# Exploring substitutions in a minibinder against a DUF2620 protein

The target is a DUF2620 domain-containing protein from Enterobacterales.

Target sequence: MKKIGVAGLQRELIKQTIETAAPGSFEVFIYNDMDAALKVKSGQLDYYIGACNTGAGAALSIAIAVIGYNRSCTIAKPGIKAKEEQIARLVSEGKVAFGLSVEHIEHAIPLLVNYLK

Starting binder sequence: MLFRFGDFKVIMMDDKKRGKHYATAFPVEDVPEDEGELEAFEESQKPDPAEITREDFEFVISALKNW

Co-folded model of the target and the binder:
Amino acid sequence: MKKIGVAGLQRELIKQTIETAAPGSFEVFIYNDMDAALKVKSGQLDYYIGACNTGAGAALSIAIAVIGYNRSCTIAKPGIKAKEEQIARLVSEGKVAFGLSVEHIEHAIPLLVNYLK
Amino acid sequence: MLFRFGDFKVIMMDDKKRGKHYATAFPVEDVPEDEGELEAFEESQKPDPAEITREDFEFVISALKNW
């Protein structure tokens, strides 16, 4: 069972959305940004999901610093919804750290975790 | 302090007047290139939950310099 660390703004909503969209598929843990990123780097978590007001923000800046920019991405920004084909491509490229803006959590997270299973 | 990694810019801000430290990231196209506009942009980001501890701020800067 894959393990997801959630951080940033509305991280409780992210966790709830994952569990609703993909029940029984993931262990979801709420951590602060630095702890979650470090756990992904060490292999204790498989993925990192962080939300902010901009789609990248502090959560993704920490992921870039700790995990690396080549494994980090943004899946949704203010005014721009997540696109399923883009999410599929990012996951197939080996991205493990995902930033999004908070208004897109309930739309984007179900799409994302469908490809992370 | 500003770093660029691919399509992202990471902005590290040390507000000594308030004793606060901030880190945030944006797609490169969202960050103004004009220095005056950039300063205003950076200041506008401080109320966002971009604030981090001093220890994490120093760690992130060191990590980003090694990429």

All structures and binding outcomes described here are computed predictions, not laboratory measurements.

## 1. F26G and D56R

The starting binder is the first template. Its F26, in strand 3, rests against target T54, and its D56, in helix 2, lies against target M34.

Together, F26G and D56R are predicted to diminish binding, so the template stays. The mutant cannot be placed reliably on the target, leaving no contacts to interpret. Glycine may loosen the strand, or the long, positive arginine may fit poorly beside target M34.

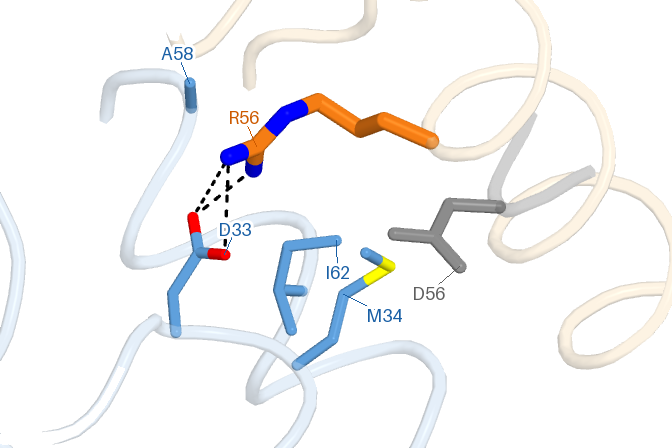
Binder substitution D56R, with the old side chain in gray, the new one in orange and target D33, M34, A58 and I62 in blue. Dashes in these pictures mark polar contacts in a single prediction; the description keeps to bonds found in a majority of the models.

## 2. I52L and W67Q

Binder loop residue I52 grazes target I62. The binder's terminal W67 hydrogen-bonds to the backbone of target I64 and A65 and packs against A65, I67 and G68.

The pair is predicted to boost binding, and this mutant becomes the template. L52 remains a marginal contact, Q67 keeps the hydrogen bonds without the packing, and binder F59 gains target L38. Tryptophan's bulk appears dispensable when an amide supplies the bonds, although either substitution could account for the gain.

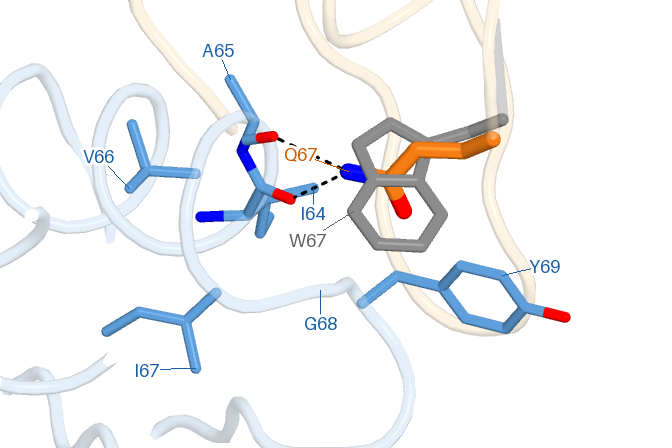
Binder substitution W67Q beside target residues I64 through Y69.

## 3. F8Y and F26A

In the binder's strands, F8 contacts target L60, I64 and C73, while F26 contacts target T54.

A predicted boost in binding carries both substitutions into the template. Y8 packs against target L60 alone, and A26 just brushes target A56. Binder A25 gains target L60 and binder V60 gains target M34, while the salt bridge from binder E29 to target K77 disappears. The binder may settle better onto these nonpolar side chains, but neither substitution can be credited separately.

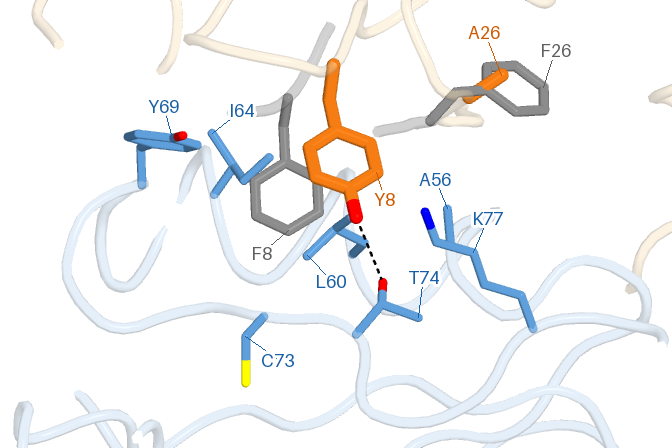
Binder substitutions F8Y and F26A near target A56, L60, I64, C73 and T74.

## 4. A63I and Q67K

Binder A63, in helix 2, sits against target A65, and binder Q67 bonds to the backbone of target I64 and A65.

This mutant is predicted to diminish binding and is set aside. I63 still meets target A65, but binder V60 loses that contact and K67 finds no stable partner. A flexible, charged lysine probably replaces the amide poorly, and isoleucine may also hold the helix away.

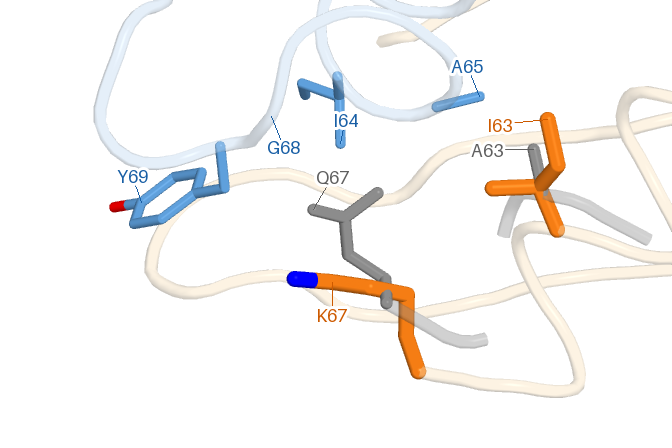
Binder substitutions Q67K and A63I with target I64, A65, G68 and Y69.

## 5. G6N and A50L

Both positions lie in binder loops: G6 skims target Y69, and A50 rests on target A58.

Predicted binding diminishes, and neither substitution is kept. N6 packs against target Y69 and L50 reaches target D33, A58 and I62, yet binder F59 and V60 both lose target M34. The larger loop residues may gain their contacts at the expense of helix 2.

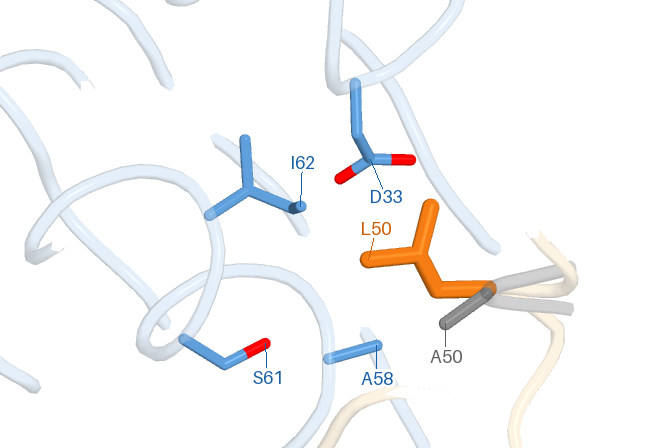
Binder substitution A50L among target D33, A58, S61 and I62.

## 6. V60F

V60, in the binder's helix 2, nestles against target M34 and A65.

Phenylalanine here is predicted to diminish binding, so valine stays. The ring adds target I62 and V66, but binder P49 leaves target L9, and binder Q67 trades its bond to the backbone of target A65 for one to Y69. A rigid ring probably forces the surrounding interface to adjust, so touching more residues need not mean a better fit.

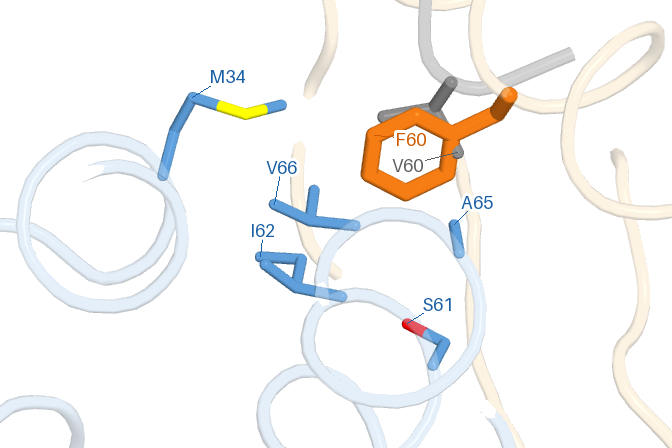
Binder substitution V60F facing target M34, S61, I62, A65 and V66.

## 7. D7M and Y8L

Binder loop residue D7 has a glancing contact with target Y69, and its neighbor Y8 packs against target L60.

The combination is predicted to diminish binding sharply and is dropped. No dependable bound arrangement emerges, so contacts cannot explain the result. Aspartate often stabilizes turns, and its loss may matter here, as may the loss of the ring.

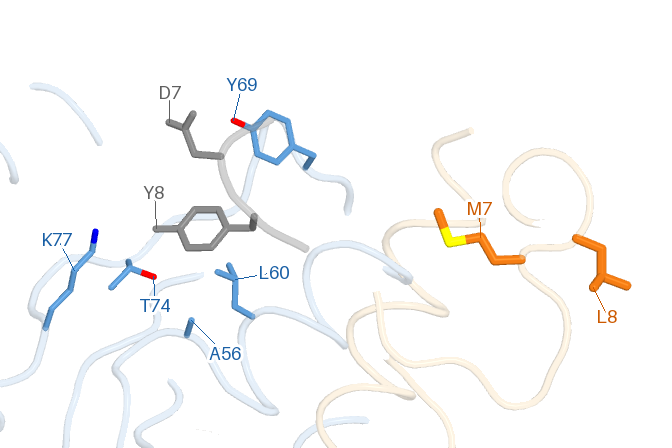
Binder substitutions Y8L and D7M, overlaid on the template's pose, near target A56, L60, Y69 and T74.

## 8. P49S

P49 lies in a binder loop and touches target L9.

Serine is predicted to boost binding, and P49S joins the template. S49 itself only grazes target A58, but binder D48 now packs against target N53 and binder A50 against target I62. Proline restricts the backbone, so removing it plausibly lets its neighbors settle closer.

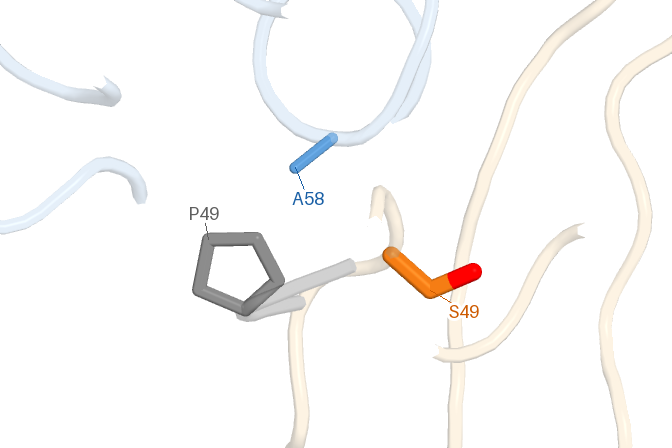
Binder substitution P49S near target A58, with the previous binder overlaid on the new pose.

## 9. T24V and V60A

Binder T24, in strand 3, lies over target G57, while binder V60 contacts target M34 and A65.

Predicted binding is essentially unchanged, and the template stands. V24 keeps the glycine contact, suggesting that threonine's hydroxyl is unnecessary. A60 hardly reaches target A65, and binder F59 and A63 lose target M34 and A65, respectively. A new backbone hydrogen bond from binder A23 to target S61, plus binder L64 packing against target I64, may compensate.

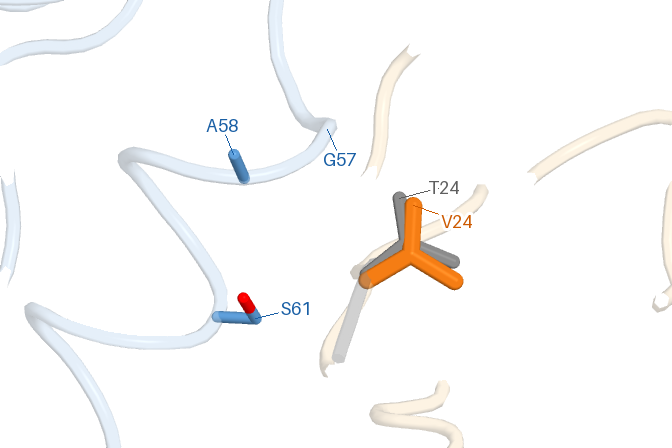
Binder substitution T24V beside target G57, A58 and S61.

## 10. V10A

V10, in the binder's strand 2, rests against target S61.

Trimming it to alanine is predicted to diminish binding, so valine is retained. A10 still meets target S61, and the strands gain contacts, including backbone hydrogen bonds to target S61 and T54. However, binder A50 loses target A58 and I62, and binder L52 also loses I62. The smaller side chain may shift the strands at that loop's expense.

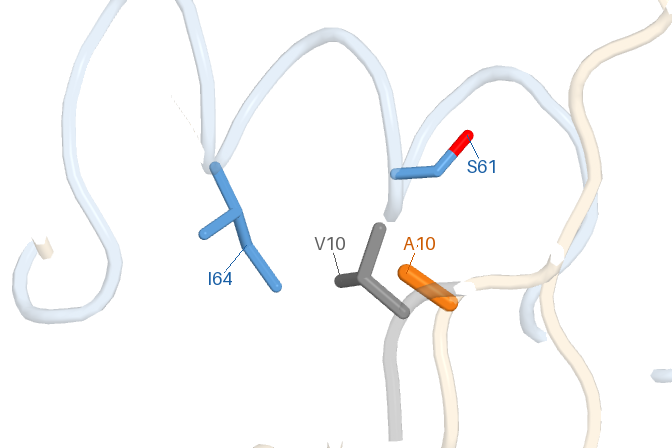
Binder substitution V10A with target S61 and I64.

## 11. F5R and A23Q

Binder F5, in strand 1, covers target I64 and Y69. Binder A23, in strand 3, lightly touches target A58, S61 and I62.

Binding is predicted to diminish greatly, and the mutant is discarded. R5 keeps the same partners, while Q23 packs against target S61 and I62 and bonds to the S61 backbone. Binder V10, T24 and A25 lose their packing with target S61, G57 and L60, respectively. Glutamine may wedge the strands away, and arginine's charge may suit its nonpolar surroundings poorly.

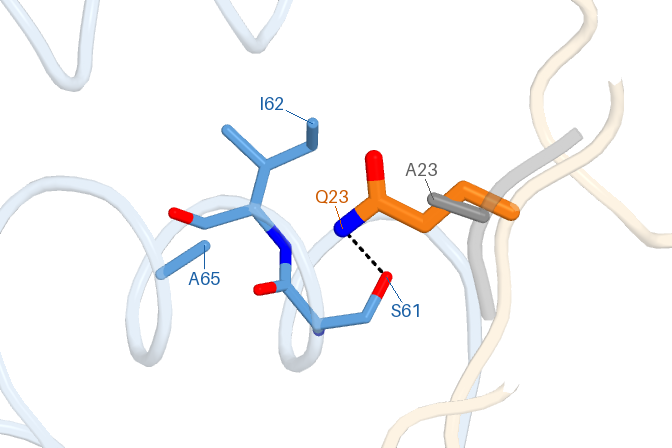
Binder substitution A23Q against target S61, I62 and A65.

## 12. F5I and V60F

In the template, F5 contacts target I64 and Y69, and V60 contacts target M34 and A65.

These substitutions are predicted to diminish binding and are not adopted. I5 retains its partners, and F60 again adds target I62 and V66. Binder Y8 moves from target A56 to Y69, while binder V10 loses target S61 and binder L52 loses target I62. Since V60F alone is unfavorable in mutant 6, it may explain this result without any harm from F5I.

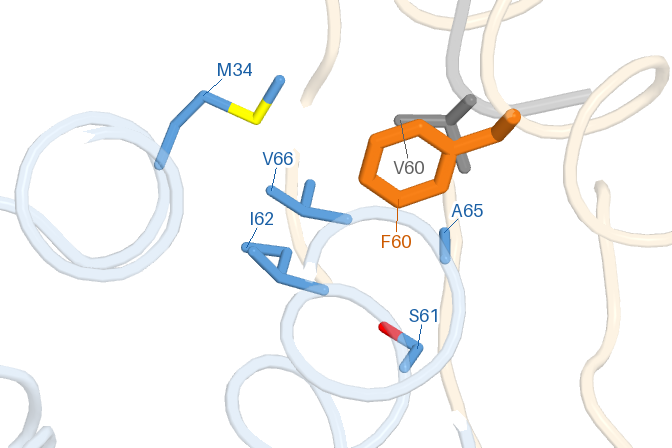
Binder substitution V60F amid target M34, S61, I62, A65 and V66.

## 13. G6I and D7F

G6 and D7 form the turn between binder strands 1 and 2, each just brushing target Y69.

The prediction is steeply diminished binding, so both original residues stay. The mutant has no reliable placement from which to read contacts. Glycine and aspartate accommodate tight turns, and bulky hydrophobic replacements may distort this one, displacing binder F5 and Y8.

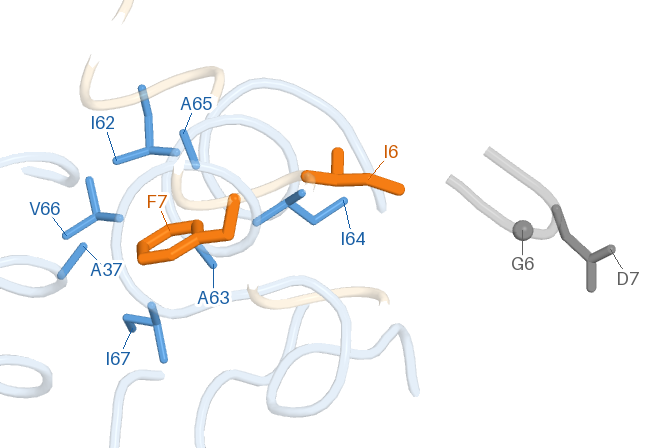
Binder substitutions D7F and G6I, overlaid on the template's pose, with target A37 and I62 through I67.

## 14. T24F and V60M

Binder T24 sits on target G57, and binder V60 on target M34 and A65.

The pair leaves predicted binding about level and is not carried forward. F24 stays on the glycine, while M60 adds target S61 and I62. Binder D48 gains a bond to the backbone of target T54, but binder L52 loses target I62 and binder F59 loses target M34. Flexible methionine may fit position 60 more easily than phenylalanine, although T24F could mask a cost.

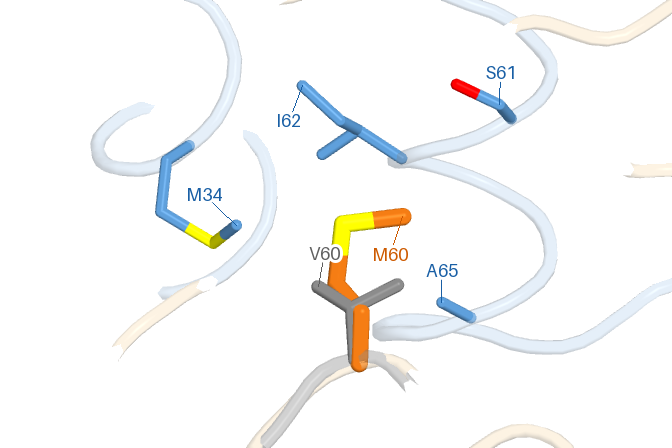
Binder substitution V60M near target M34, S61, I62 and A65.

## 15. Y8L and T24V

In the current template, Y8 packs against target A56 and L60 and hydrogen-bonds to target T74. Binder T24 contacts target G57.

Little change in binding is predicted, and the template holds. V24 keeps its contact, whereas L8 touches the target only loosely. New hydrogen bonds from binder D7 to target Y69 and from the binder's A23 backbone to target S61 may compensate, along with a salt bridge from binder E29 to target K77. This tolerance points toward D7M as the problem in mutant 7, though the templates differ.

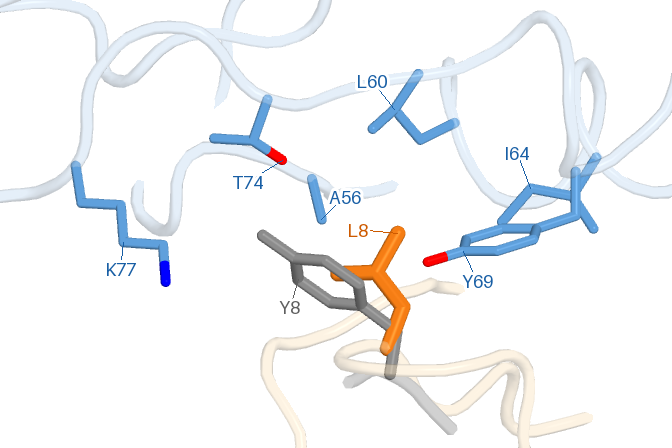
Binder substitution Y8L with target A56, L60, I64, Y69, T74 and K77.

## 16. A26V and D56M

Binder A26 skims target A56, and binder D56 lies against target M34.

Binding is predicted to stay much the same, so neither substitution is taken up. V26 makes no lasting contact. M56 meets target M34, but binder F59 and V60 lose it, suggesting that one hydrophobic contact merely replaces others.

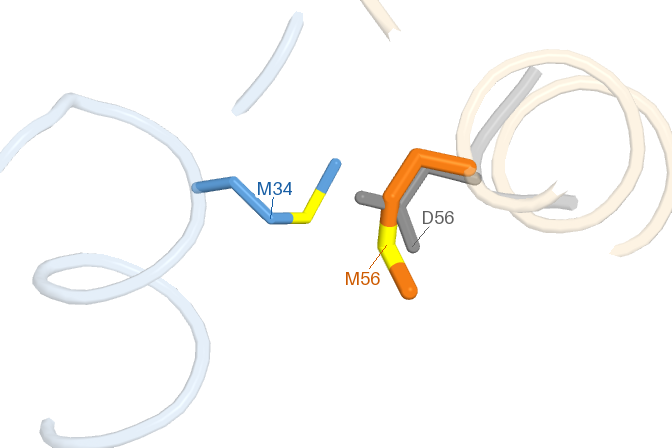
Binder substitution D56M beside target M34.

## 17. Q67F

The binder's terminal Q67 hydrogen-bonds to the backbone of target I64 and A65.

Phenylalanine is predicted to diminish binding severely, and glutamine stays. F67 has no stable contact and binder A63 loses target A65, although binder D48 gains a bond to the backbone of target T54. Unlike glutamine or tryptophan, phenylalanine has no side-chain hydrogen-bond donor, which probably leaves this end unanchored.

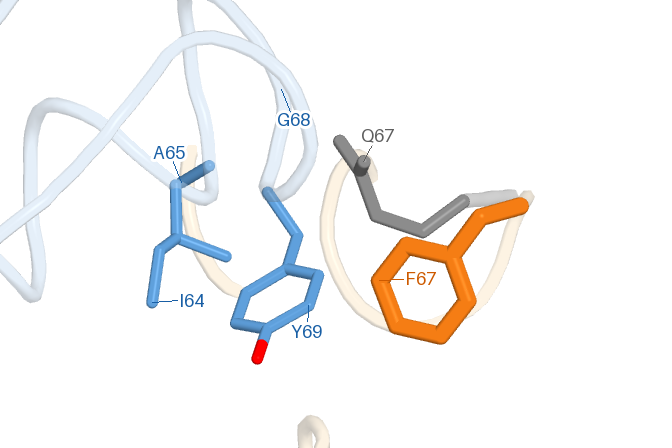
Binder substitution Q67F near target I64, A65, G68 and Y69.

## 18. Y8G and V10I

In binder strand 2, Y8 contacts target A56, L60 and T74, and V10 contacts target S61.

This mutant is predicted to diminish binding markedly and is not kept. I10 adds target I64, but G8 holds no steady contact, binder A25 loses target L60 and binder L52 loses target I62. Glycine likely removes packing and destabilizes the strand, though a cost from V10I cannot be excluded.

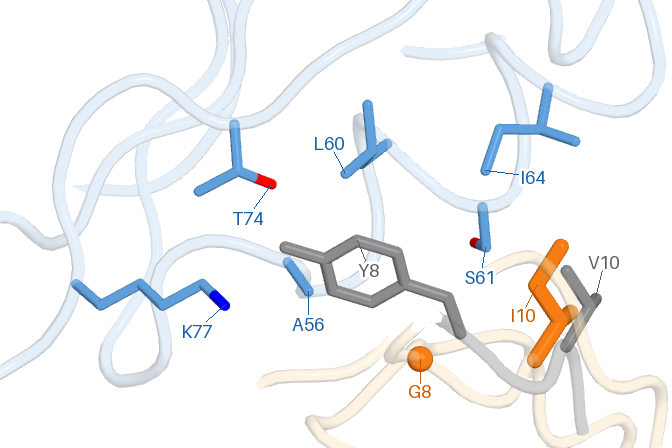
Binder substitutions V10I and Y8G near target A56, L60, S61, I64 and T74.

## 19. Q67V

Valine replaces binder Q67, whose amide bonds to the backbone of target I64 and A65.

Predicted binding diminishes drastically, so the template is unchanged. V67 only grazes target I64. Its short, nonpolar side chain cannot form the hydrogen bonds, which is the likely cause.

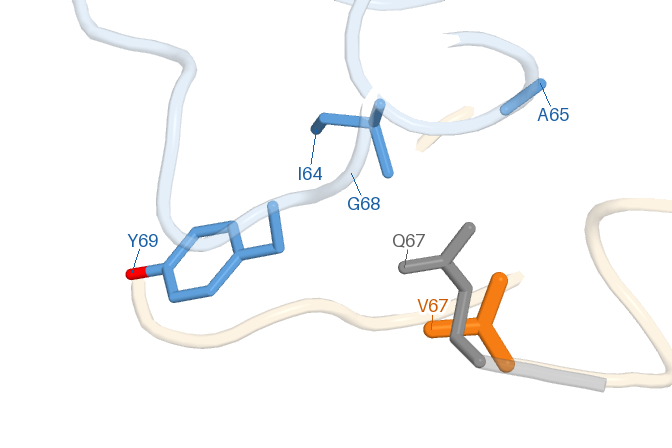
Binder substitution Q67V with target I64, A65, G68 and Y69.

## What the predictions favor

The best design carries F8Y, F26A, P49S, I52L and W67Q, which together are predicted to boost binding greatly over the start, with a confidently modelled interface.

Final binder sequence: MLFRFGDYKVIMMDDKKRGKHYATAAPVEDVPEDEGELEAFEESQKPDSAELTREDFEFVISALKNQ

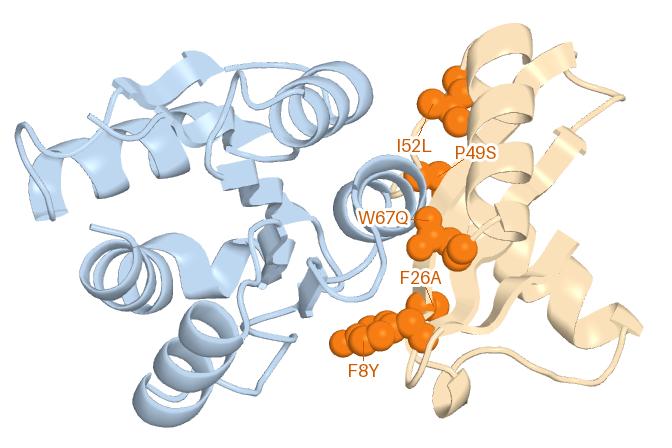
The final complex, with the target in pale blue, the binder in pale orange and side chains that differ from the start as orange spheres.

The clearest predicted preference is for a neutral hydrogen-bond donor at binder position 67, reaching the backbone of target I64 and A65. Glutamine serves, whereas phenylalanine and valine fare far worse, and lysine loses the bonds.

On the strands, the favored binder puts nonpolar F5 against target I64 and Y69, Y8 against target A56, L60 and T74, and valine rather than alanine at position 10 against target S61. Binder A25 pairs its backbone with target G57, while position 24 appears tolerant. In the loop, serine is favored over proline at 49, with binder D48 against target N53 and binder A50 and L52 against target I62.

Helix 2 covers target M34 and A65 with binder D56, F59, V60, A63 and L64, a mostly nonpolar face where phenylalanine at 60 is disfavored. Paired substitutions also caution, less conclusively, against enlarging binder A23, A50 or A63, placing arginine at 5 or 56, introducing glycine into the strands, or filling the G6–D7 turn with bulky hydrophobic residues.